Antibody substitutions against a Streptomyces transcriptional regulator

The surface this antibody Fv covers is made of several helices, a pair of strands with the turn between them, and a loop near the N-terminus. It belongs to a predicted transcriptional regulator from Streptomyces, and it mixes exposed arginines with aromatic and small polar side chains. All structures and outcomes here are computed by a model, and none has been tested in the laboratory.

Target sequence: MNARRSRSPGGLEREVIACLAAAGDPRTASEVQAELGDGLAYNTVLTALSRLYVKGVLQRSPRGRAFAYRLAGGGAVDAEAAVTAHRMRMLLEAGKDRTSVLARFVGSLDEETEILLRALLDESERQDKP

Starting design: VH: QVQLVQSGAEVKKPGSSVKVSCKASGYNFTHYSIHWVRQAPGQGLEWMGEISLGQGKTDYNQRFKGRVTITADESTSTAYMELSSLRSEDTAVYYCARMGPDSGHDSPIWGQGTLVTVSS VL: DIVMTQTPLSLSVTPGQPASISCRSSQSLLTEDGYSLLHWYLQKPGQSPQLLIYEASNRASGVPDRFSGSGSGTDFTLKISRVEAEDVGVYYCMQSLEDPYTFGQGTKLEIK

This is the structural model for those sequences.
């Protein structure tokens, strides 16, 4: 029976991102497993890679018998921001009162952050206009 | 379209073997694992094992004690499950499925099932 | 092997009423990143199993929002807010954390 390793949520995903950023070229799950070591099972690494791919943090392409993964763009800092943004969205969607959660979140922002959020929302509307 | 199409129903005598095929189409066969799951009449689902073509590895449920063999033919994109030394309790519907981490977890694909009847 | 225990094993529900199914694992289903590898399937009469919920709480594509999943670690719940006639069948929880993958015993949902 494999003992489950204890990690903070997102910890393995961050290590995978760092590994891919340092590599600079696409890597398979086996190659990432070998680099990270730490007794990680193959399916554990593949799960992290697959989830990051579904989130759009990674791209993948065929390489022989498997997929090879790379950062979709922007390097490790941008990849970690994308992971964090995805988790924030999942937390918001898991709650049963989205309006109340958003109201409390916005109410907790300082003035500088509130101004930034308004600017980002205005910019997003101009770019996504149908 | 992505699909898994299984071979037809079989009737077998105790002590013999059965080999069920699972033909994949619509995707890169070696990039995803194929799993085998069975269901005896009126019973629940039981995982039998998997083949990971990308990793070149098979894993089996030890409850079958070496009676199950999972293989694949890449040239035909077909996975196979062979169960030997058949007993009446092996009467079941046998499914192949593309599932697990390499499939992304959110869209598994199941074959239609193959009824294997073991009767004396 | 990780034992998956479902309750109830049978459920009879009036159309439009809610339903709730519990699944408990014999050990934690959390991955290294804190995801629970617990999935819910529905097997409608005469059909192959179909995915409803993956990783405890995520609806699979095409699954109506009246289905929801919750829980983490060892205790999980599938809820149907308003049962409809097409929801009849057997519901299974499944863990994919460790080989062998294991299923709960199933919960048969019927319409009263």
């Amino acid at each position: 029976m494999n003992a489950r390793r204890s990690r903070s949520p997102g910890g393995l995903e961050r290590e995978v991102i760092a590994c891919l950023a340092a590599a600079g070229d696409p890597r398979t799950a086996s190659e990432v497993q070998a680099e990270l070591g730490d007794g990680l099972a193959y399916n554990t690494v593949l799960t992290a890679l697959s989830r990051l791919y579904v989130k759009g943090v990674l791209q993948r392409s065929p390489r022989g018998r498997a997929f090879a993964y790379r950062l979709a763009g922007g390097g490790a800092v941008d990849a970690e921001a994308a992971v964090t943004a995805h988790r924030m969205r999942m937390l918001l969607e898991a709650g049963k009162d989205r309006t109340s959660v958003l109201a409390r979140f916005v109410g907790s922002l300082d003035e500088e952050t509130e101004i930034l959020l308004r600017a980002l929302l205005d910019e997003s509307e101009r770019q996504d206009k149908p | 379209q992505v699909q898994l199409v299984q071979s037809g129903a079989e009737v077998k005598k105790p002590g013999s073997s059965v080999k069920v095929s699972c033909k994949a189409s619509g995707y890169n066969f070696t990039h995803y694992s194929i799993h085998w799951v069975r269901q005896a009449p009126g019973q629940g689902l039981e995982w039998m094992g998997e083949i990971s073509l990308g990793q070149g590895k098979t894993d089996y449920n030890q409850r079958f004690k070496g009676r199950v063999t999972i293989t694949a033919d890449e040239s035909t994109s077909t996975a196979y499950m062979e169960l030997s030394s058949l007993r009446s309790e092996d009467t079941a519907v046998y499914y192949c499925a593309r599932m697990g981490p390499d499939s992304g977890h959110d869209s598994p694909i199941w074959g239609q099932g193959t009824l294997v009847t073991v009767s004396s | 092997d990780i034992v998956m225990t479902q309750t109830p094993l049978s459920l009879s529900v009036t159309p439009g009423q809610p339903a709730s199914i519990s699944c408990r694992s014999s050990q934690s289903l959390l991955t290294e990143d804190g995801y629970s590898l617990l999935h819910w399937y529905l097997q409608k009469p005469g059909q192959s199993p179909q995915l409803l919920i993956y990783e405890a709480s995520n609806r699979a594509s095409g699954v109506p929002d009246r289905f929801s999943g919750s829980g983490s670690g060892t205790d999980f719940t599938l809820k149907i807010s308003r049962v409809e006639a097409e929801d009849v069948g057997v519901y299974y929880c499944m863990q994919s954390l460790e080989d062998p993958y294991t299923f709960g015993q199933g919960t048969k949902l019927e319409i009263k």

Binder residues are marked VH or VL, and unmarked residues belong to the target. Numbering runs sequentially along each chain and follows no antibody scheme. Each trial alters the working design, meaning the best one so far.

1. What does VH G54E do in CDR-H2, where the glycine only grazes R65? The variant is predicted to bind more tightly and becomes the working design. The glutamate hydrogen bonds to S30 and Y42 and rests against Y42 and A66, while its backbone hydrogen bonds to R65. The gain probably comes from reaching hydroxyl groups that glycine, with no side chain, leaves unused.

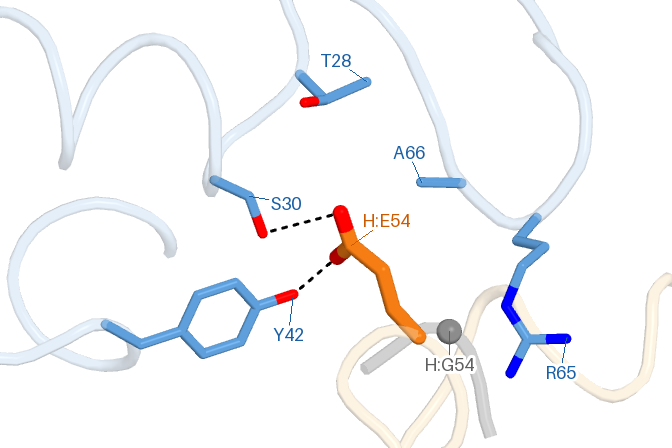
VH G54E is shown with T28, S30, Y42, R65 and A66, with the old residue gray, the new side chain orange and the target residues blue. In every panel, a dashed line is a polar contact in that particular model; a bond that most other predictions lack is treated as absent in the text.

2. What follows from VH S52I, at a CDR-H2 serine that just brushes Y42? The substitution is expected to enhance affinity greatly, and it is kept. Isoleucine lies against Y42, and nearby VH E54 and VH Q55 gain hydrogen bonds to T28 and S30, respectively. A larger nonpolar side chain likely covers the ring better and helps seat the rest of the loop.

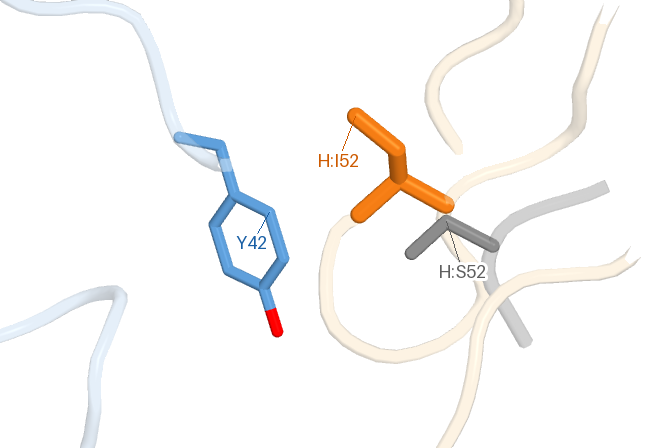
VH S52I is shown beside target Y42.

3. How does VH E54L fare, given that the glutamate now hydrogen bonds to T28, S30 and Y42? The variant is far less likely to bind, by the model, and is set aside. It yields no reliable pose from which to read contacts. Leucine's side chain cannot accept hydrogen bonds from those hydroxyls, which may explain the loss.

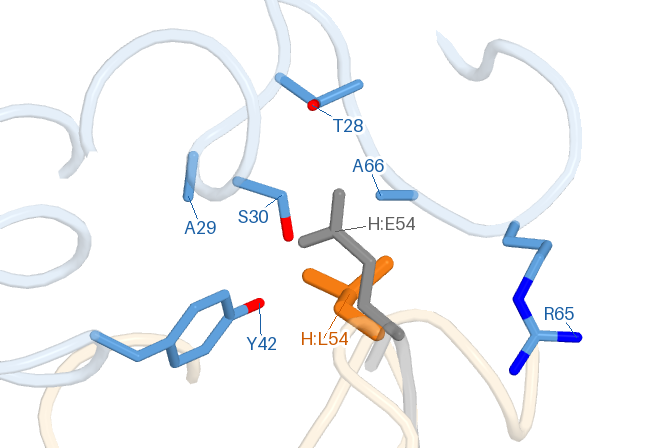
VH E54L is overlaid on the earlier design's pose, near target T28, S30, Y42 and R65.

4. What happens with VL E32N in CDR-L1, where the glutamate lies against R7 and forms a salt bridge with it? Predicted affinity is about the same, so the working design keeps glutamate. Asparagine still touches R7 and hydrogen bonds to its backbone, while VH D102 gains a hydrogen bond to S50. Either the salt bridge adds little or the new contacts make up for it.

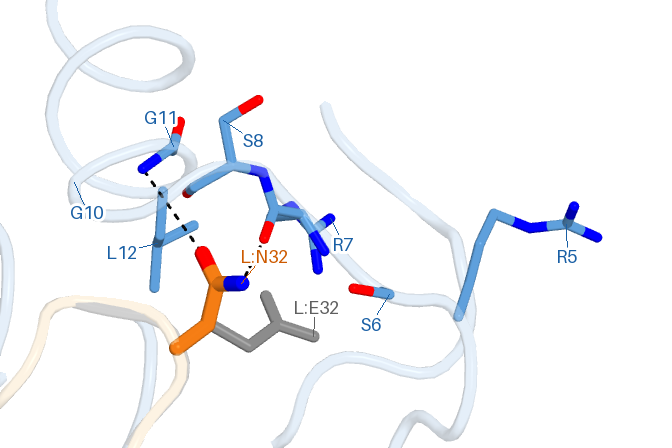
VL E32N is shown with target R7 and neighbors including S6, S8 and L12.

5. What comes of VH E54M, which replaces the glutamate bonded to T28, S30 and Y42 with a long, flexible side chain? The variant is predicted to bind much more weakly and is dropped. Methionine touches Y42, R65 and A66 but makes none of the glutamate's hydrogen bonds. The bonds from VH Q55 to Q33 and from VL Y101 to N43 also disappear. Filling this space seems insufficient without a polar tip.

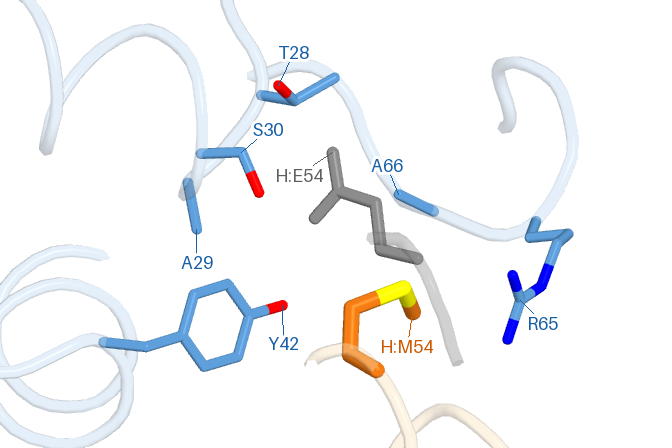
VH E54M is shown among target T28, S30, Y42, R65 and A66.

6. What is the effect of VH E54F with VL Y101I, changing that same glutamate and a CDR-L3 tyrosine that hydrogen bonds to N43? The pair is expected to reduce affinity sharply, and neither is kept. The model cannot place the variant with confidence. Both substitutions remove hydrogen-bonding groups, and their effects cannot be separated, though the result fits the other nonpolar replacements of VH E54.

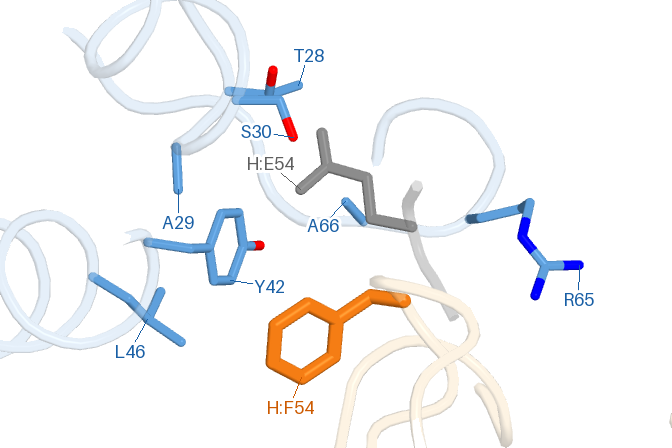
VH E54F is shown with target T28, S30, Y42, L46 and R65.

7. What does VL E55S do in CDR-L2, where the glutamate forms a salt bridge with R51? The variant is predicted to bind more weakly, so glutamate stays. Serine hydrogen bonds to R51, and VH D102 picks up a salt bridge to that arginine. These apparently do not make up for the negative charge lost beside it.

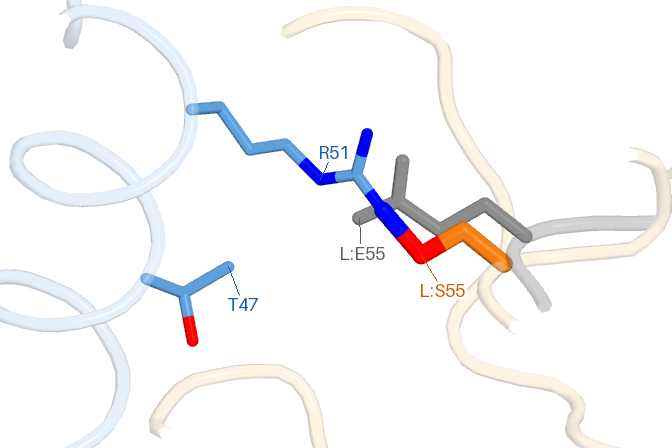
VL E55S is shown with target T47 and R51.

8. How does VH L53V fare, at a CDR-H2 leucine whose backbone hydrogen bonds to R65? By the model, the variant is much less likely to bind, and leucine is retained. No dependable pose emerges, and a backbone contact alone does not explain the result. Valine branches closer to the main chain and might disturb the loop's shape.

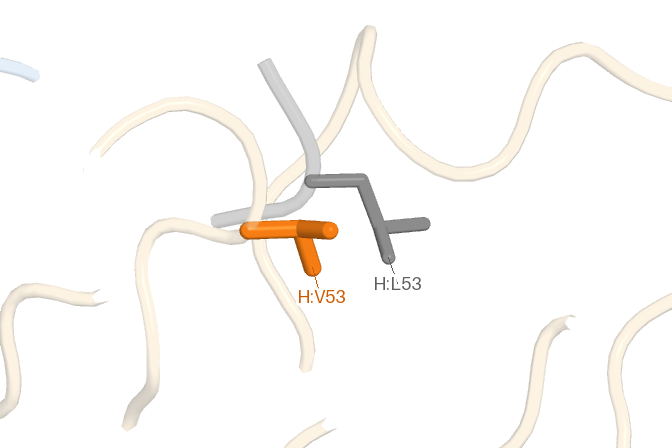
VH L53V is shown with no target residue near enough to draw.

9. What happens when VH I52F and VH L53Y replace the isoleucine against Y42 and the leucine bonded through its backbone to R65? Together they are expected to reduce affinity greatly, and both are discarded. Phenylalanine touches Y42 and N43, while tyrosine lies against R65 without the backbone bond. Hydrogen bonds from VH E50 to N43 and from VH E54 to T28 are lost too. The added bulk may shift the loop, though either ring could be responsible.

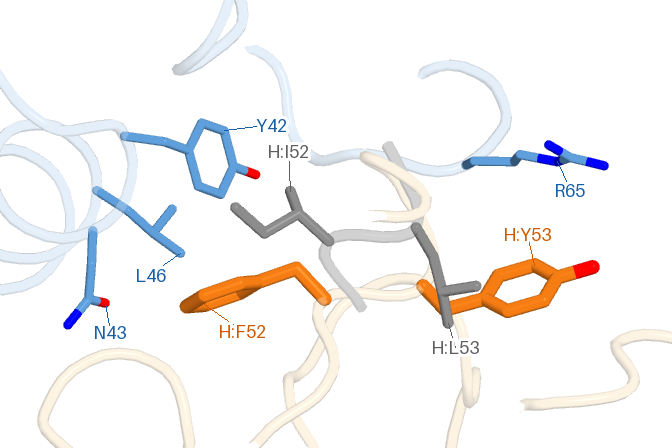
VH I52F and VH L53Y are shown with target Y42, N43, L46 and R65.

10. What comes of VL T31D with VL L37D in CDR-L1, where the threonine has no lasting target contact and the leucine only skims R51? The variant is predicted to bind more tightly, and both substitutions enter the working design. Each aspartate forms a salt bridge with R51, although VL E32 loses its bridge to R7 and VL Y101 its bond to N43. Surrounding R51 with negative charge probably outweighs those losses, but neither aspartate is tested alone.

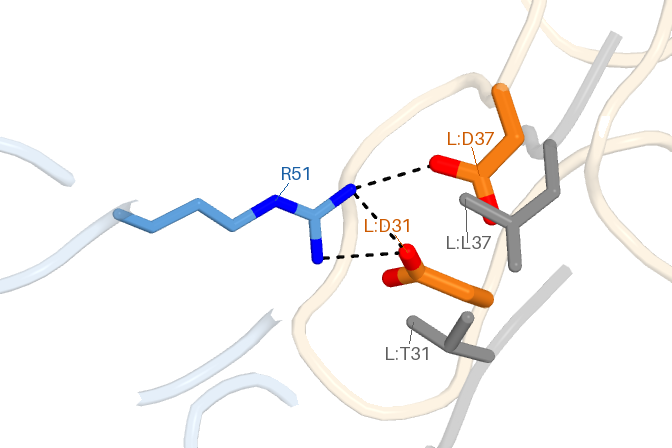
VL T31D and VL L37D are shown with target R51.

11. What does the charge reversal VH E50R do, at a CDR-H2 glutamate that hydrogen bonds to N43? The variant is about as likely to bind, by the model, and is not adopted. Arginine touches N43 without the hydrogen bond. Elsewhere, VL E32 regains its bridge to R7, while VH E54 loses its bond to T28 and VH P101 its contact with L46. Charge at this position seems to matter little.

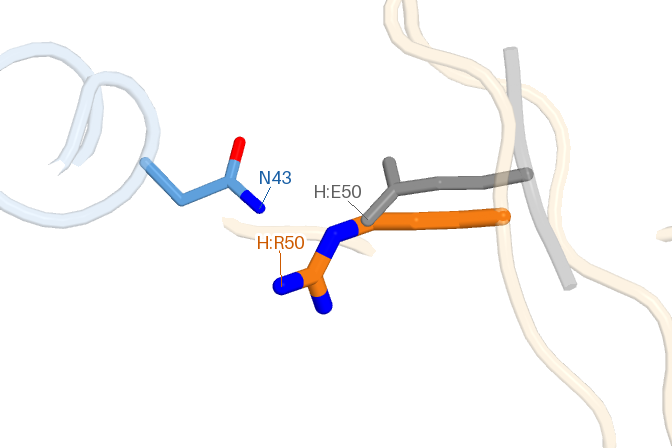
VH E50R is shown beside target N43.

12. What follows from VH P101D with VL G34Q, where the CDR-H3 proline rests on L46 and the CDR-L1 glycine grazes P9 and G10? Expected affinity is essentially unchanged, and the working design stands. The aspartate only brushes L46 and S50, the glutamine does the same with G10 and M90, and VH E54 loses its bond to T28. Both sites may be tolerant, although opposite effects could also cancel.

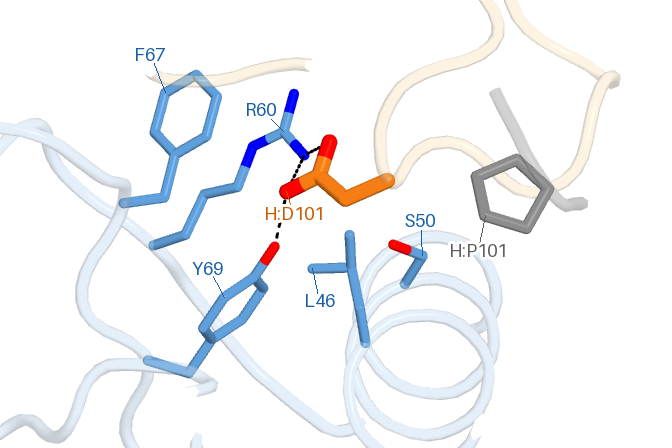
VH P101D is shown near target L46, S50, R60 and F67, with the old binder overlaid on the new pose.

13. How does VL D33F fare, where the CDR-L1 aspartate hydrogen bonds to the backbone of G11, L12 and E13 but sits near E13's negative charge? The variant is predicted to bind far more weakly and is dropped. Phenylalanine touches L12, E13, T44 and A48, but the backbone bonds are gone. Aspartate likely caps the exposed amide groups at the start of this helix, which seems worth more than extra packing or relief from charge repulsion.

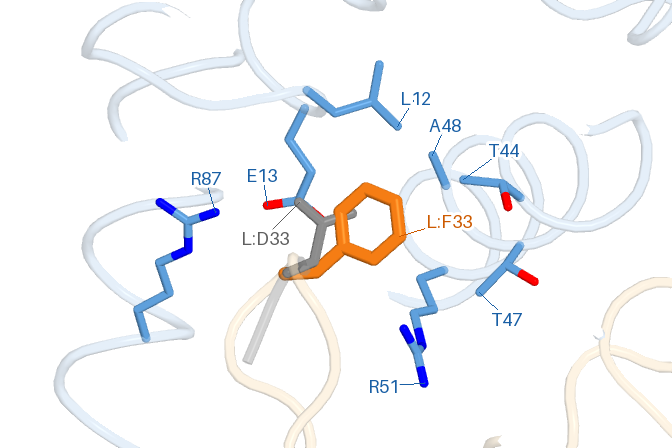
VL D33F is shown with target L12, E13, T44, A48 and R51.

14. What is the effect of VH Q55R with VL Y35R? The glutamine hydrogen bonds to S30 and Q33, while the CDR-L1 tyrosine bonds to E13 and K55 and lies against R51, H86 and M90. The pair is expected to reduce affinity greatly and is not kept. VH R55 retains the bond to Q33 but loses S30. VL R35 forms a salt bridge with E13, but leaves H86 and M90 and sits near the positive R51 and K55. Repulsion and lost contacts are plausible causes, with each substitution's share unknown.

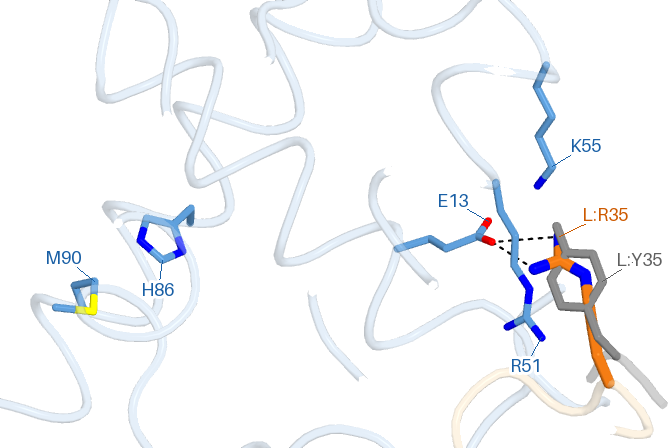
VL Y35R is shown with target E13, R51, K55, H86 and M90.

15. What happens when VL Y35R, at that same tyrosine, comes with VH S103P, at a CDR-H3 serine with no consistent target contact? The variant is less likely to bind, by the model, so the working design stays. Proline makes no steady contact either, and the arginine again lies near R51 and K55, now without a bridge to E13. Suspicion falls on VL Y35R as the substitution shared with trial 14, though it is never isolated.

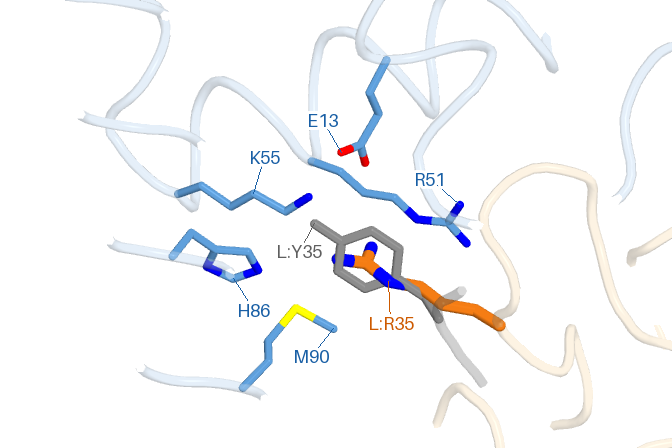
VL Y35R is shown among target E13, R51, K55, H86 and M90.

The best design overall is that of trial 10, carrying VH S52I, VH G54E, VL T31D and VL L37D. It is predicted to bind far more tightly than the start, with moderate confidence in the modelled interface.

Final design: VH: QVQLVQSGAEVKKPGSSVKVSCKASGYNFTHYSIHWVRQAPGQGLEWMGEIILEQGKTDYNQRFKGRVTITADESTSTAYMELSSLRSEDTAVYYCARMGPDSGHDSPIWGQGTLVTVSS VL: DIVMTQTPLSLSVTPGQPASISCRSSQSLLDEDGYSDLHWYLQKPGQSPQLLIYEASNRASGVPDRFSGSGSGTDFTLKISRVEAEDVGVYYCMQSLEDPYTFGQGTKLEIK

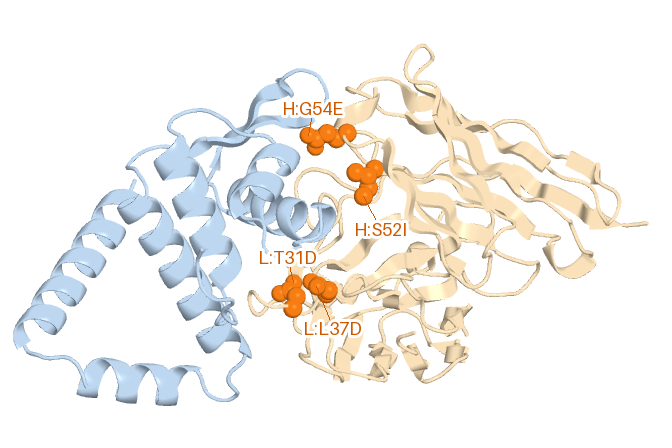
The whole final complex is shown with the target pale blue, the binder pale orange and the side chains that differ from the start as orange spheres.

On the VH side, the predictions favor a closely fitted CDR-H2 around Y42 and R65. That means a medium-sized nonpolar side chain at VH 52, leucine retained at VH 53, and glutamate at VH 54 to meet the hydroxyls of T28, S30 and Y42. VH H31 also covers P62 and R65 to F67, but no trial probes it.

On the VL side, they favor acidic residues at VL 31, 37 and 55 around R51, aspartate at VL 33 against the helix backbone, and probably tyrosine at VL 35. VL 32 and VH 50 appear more forgiving. The predictions argue against nonpolar replacements at VH 54 or VL 33, valine at VH 53, paired aromatic rings at VH 52 and 53, and, less certainly, positive charge beside R51 and K55.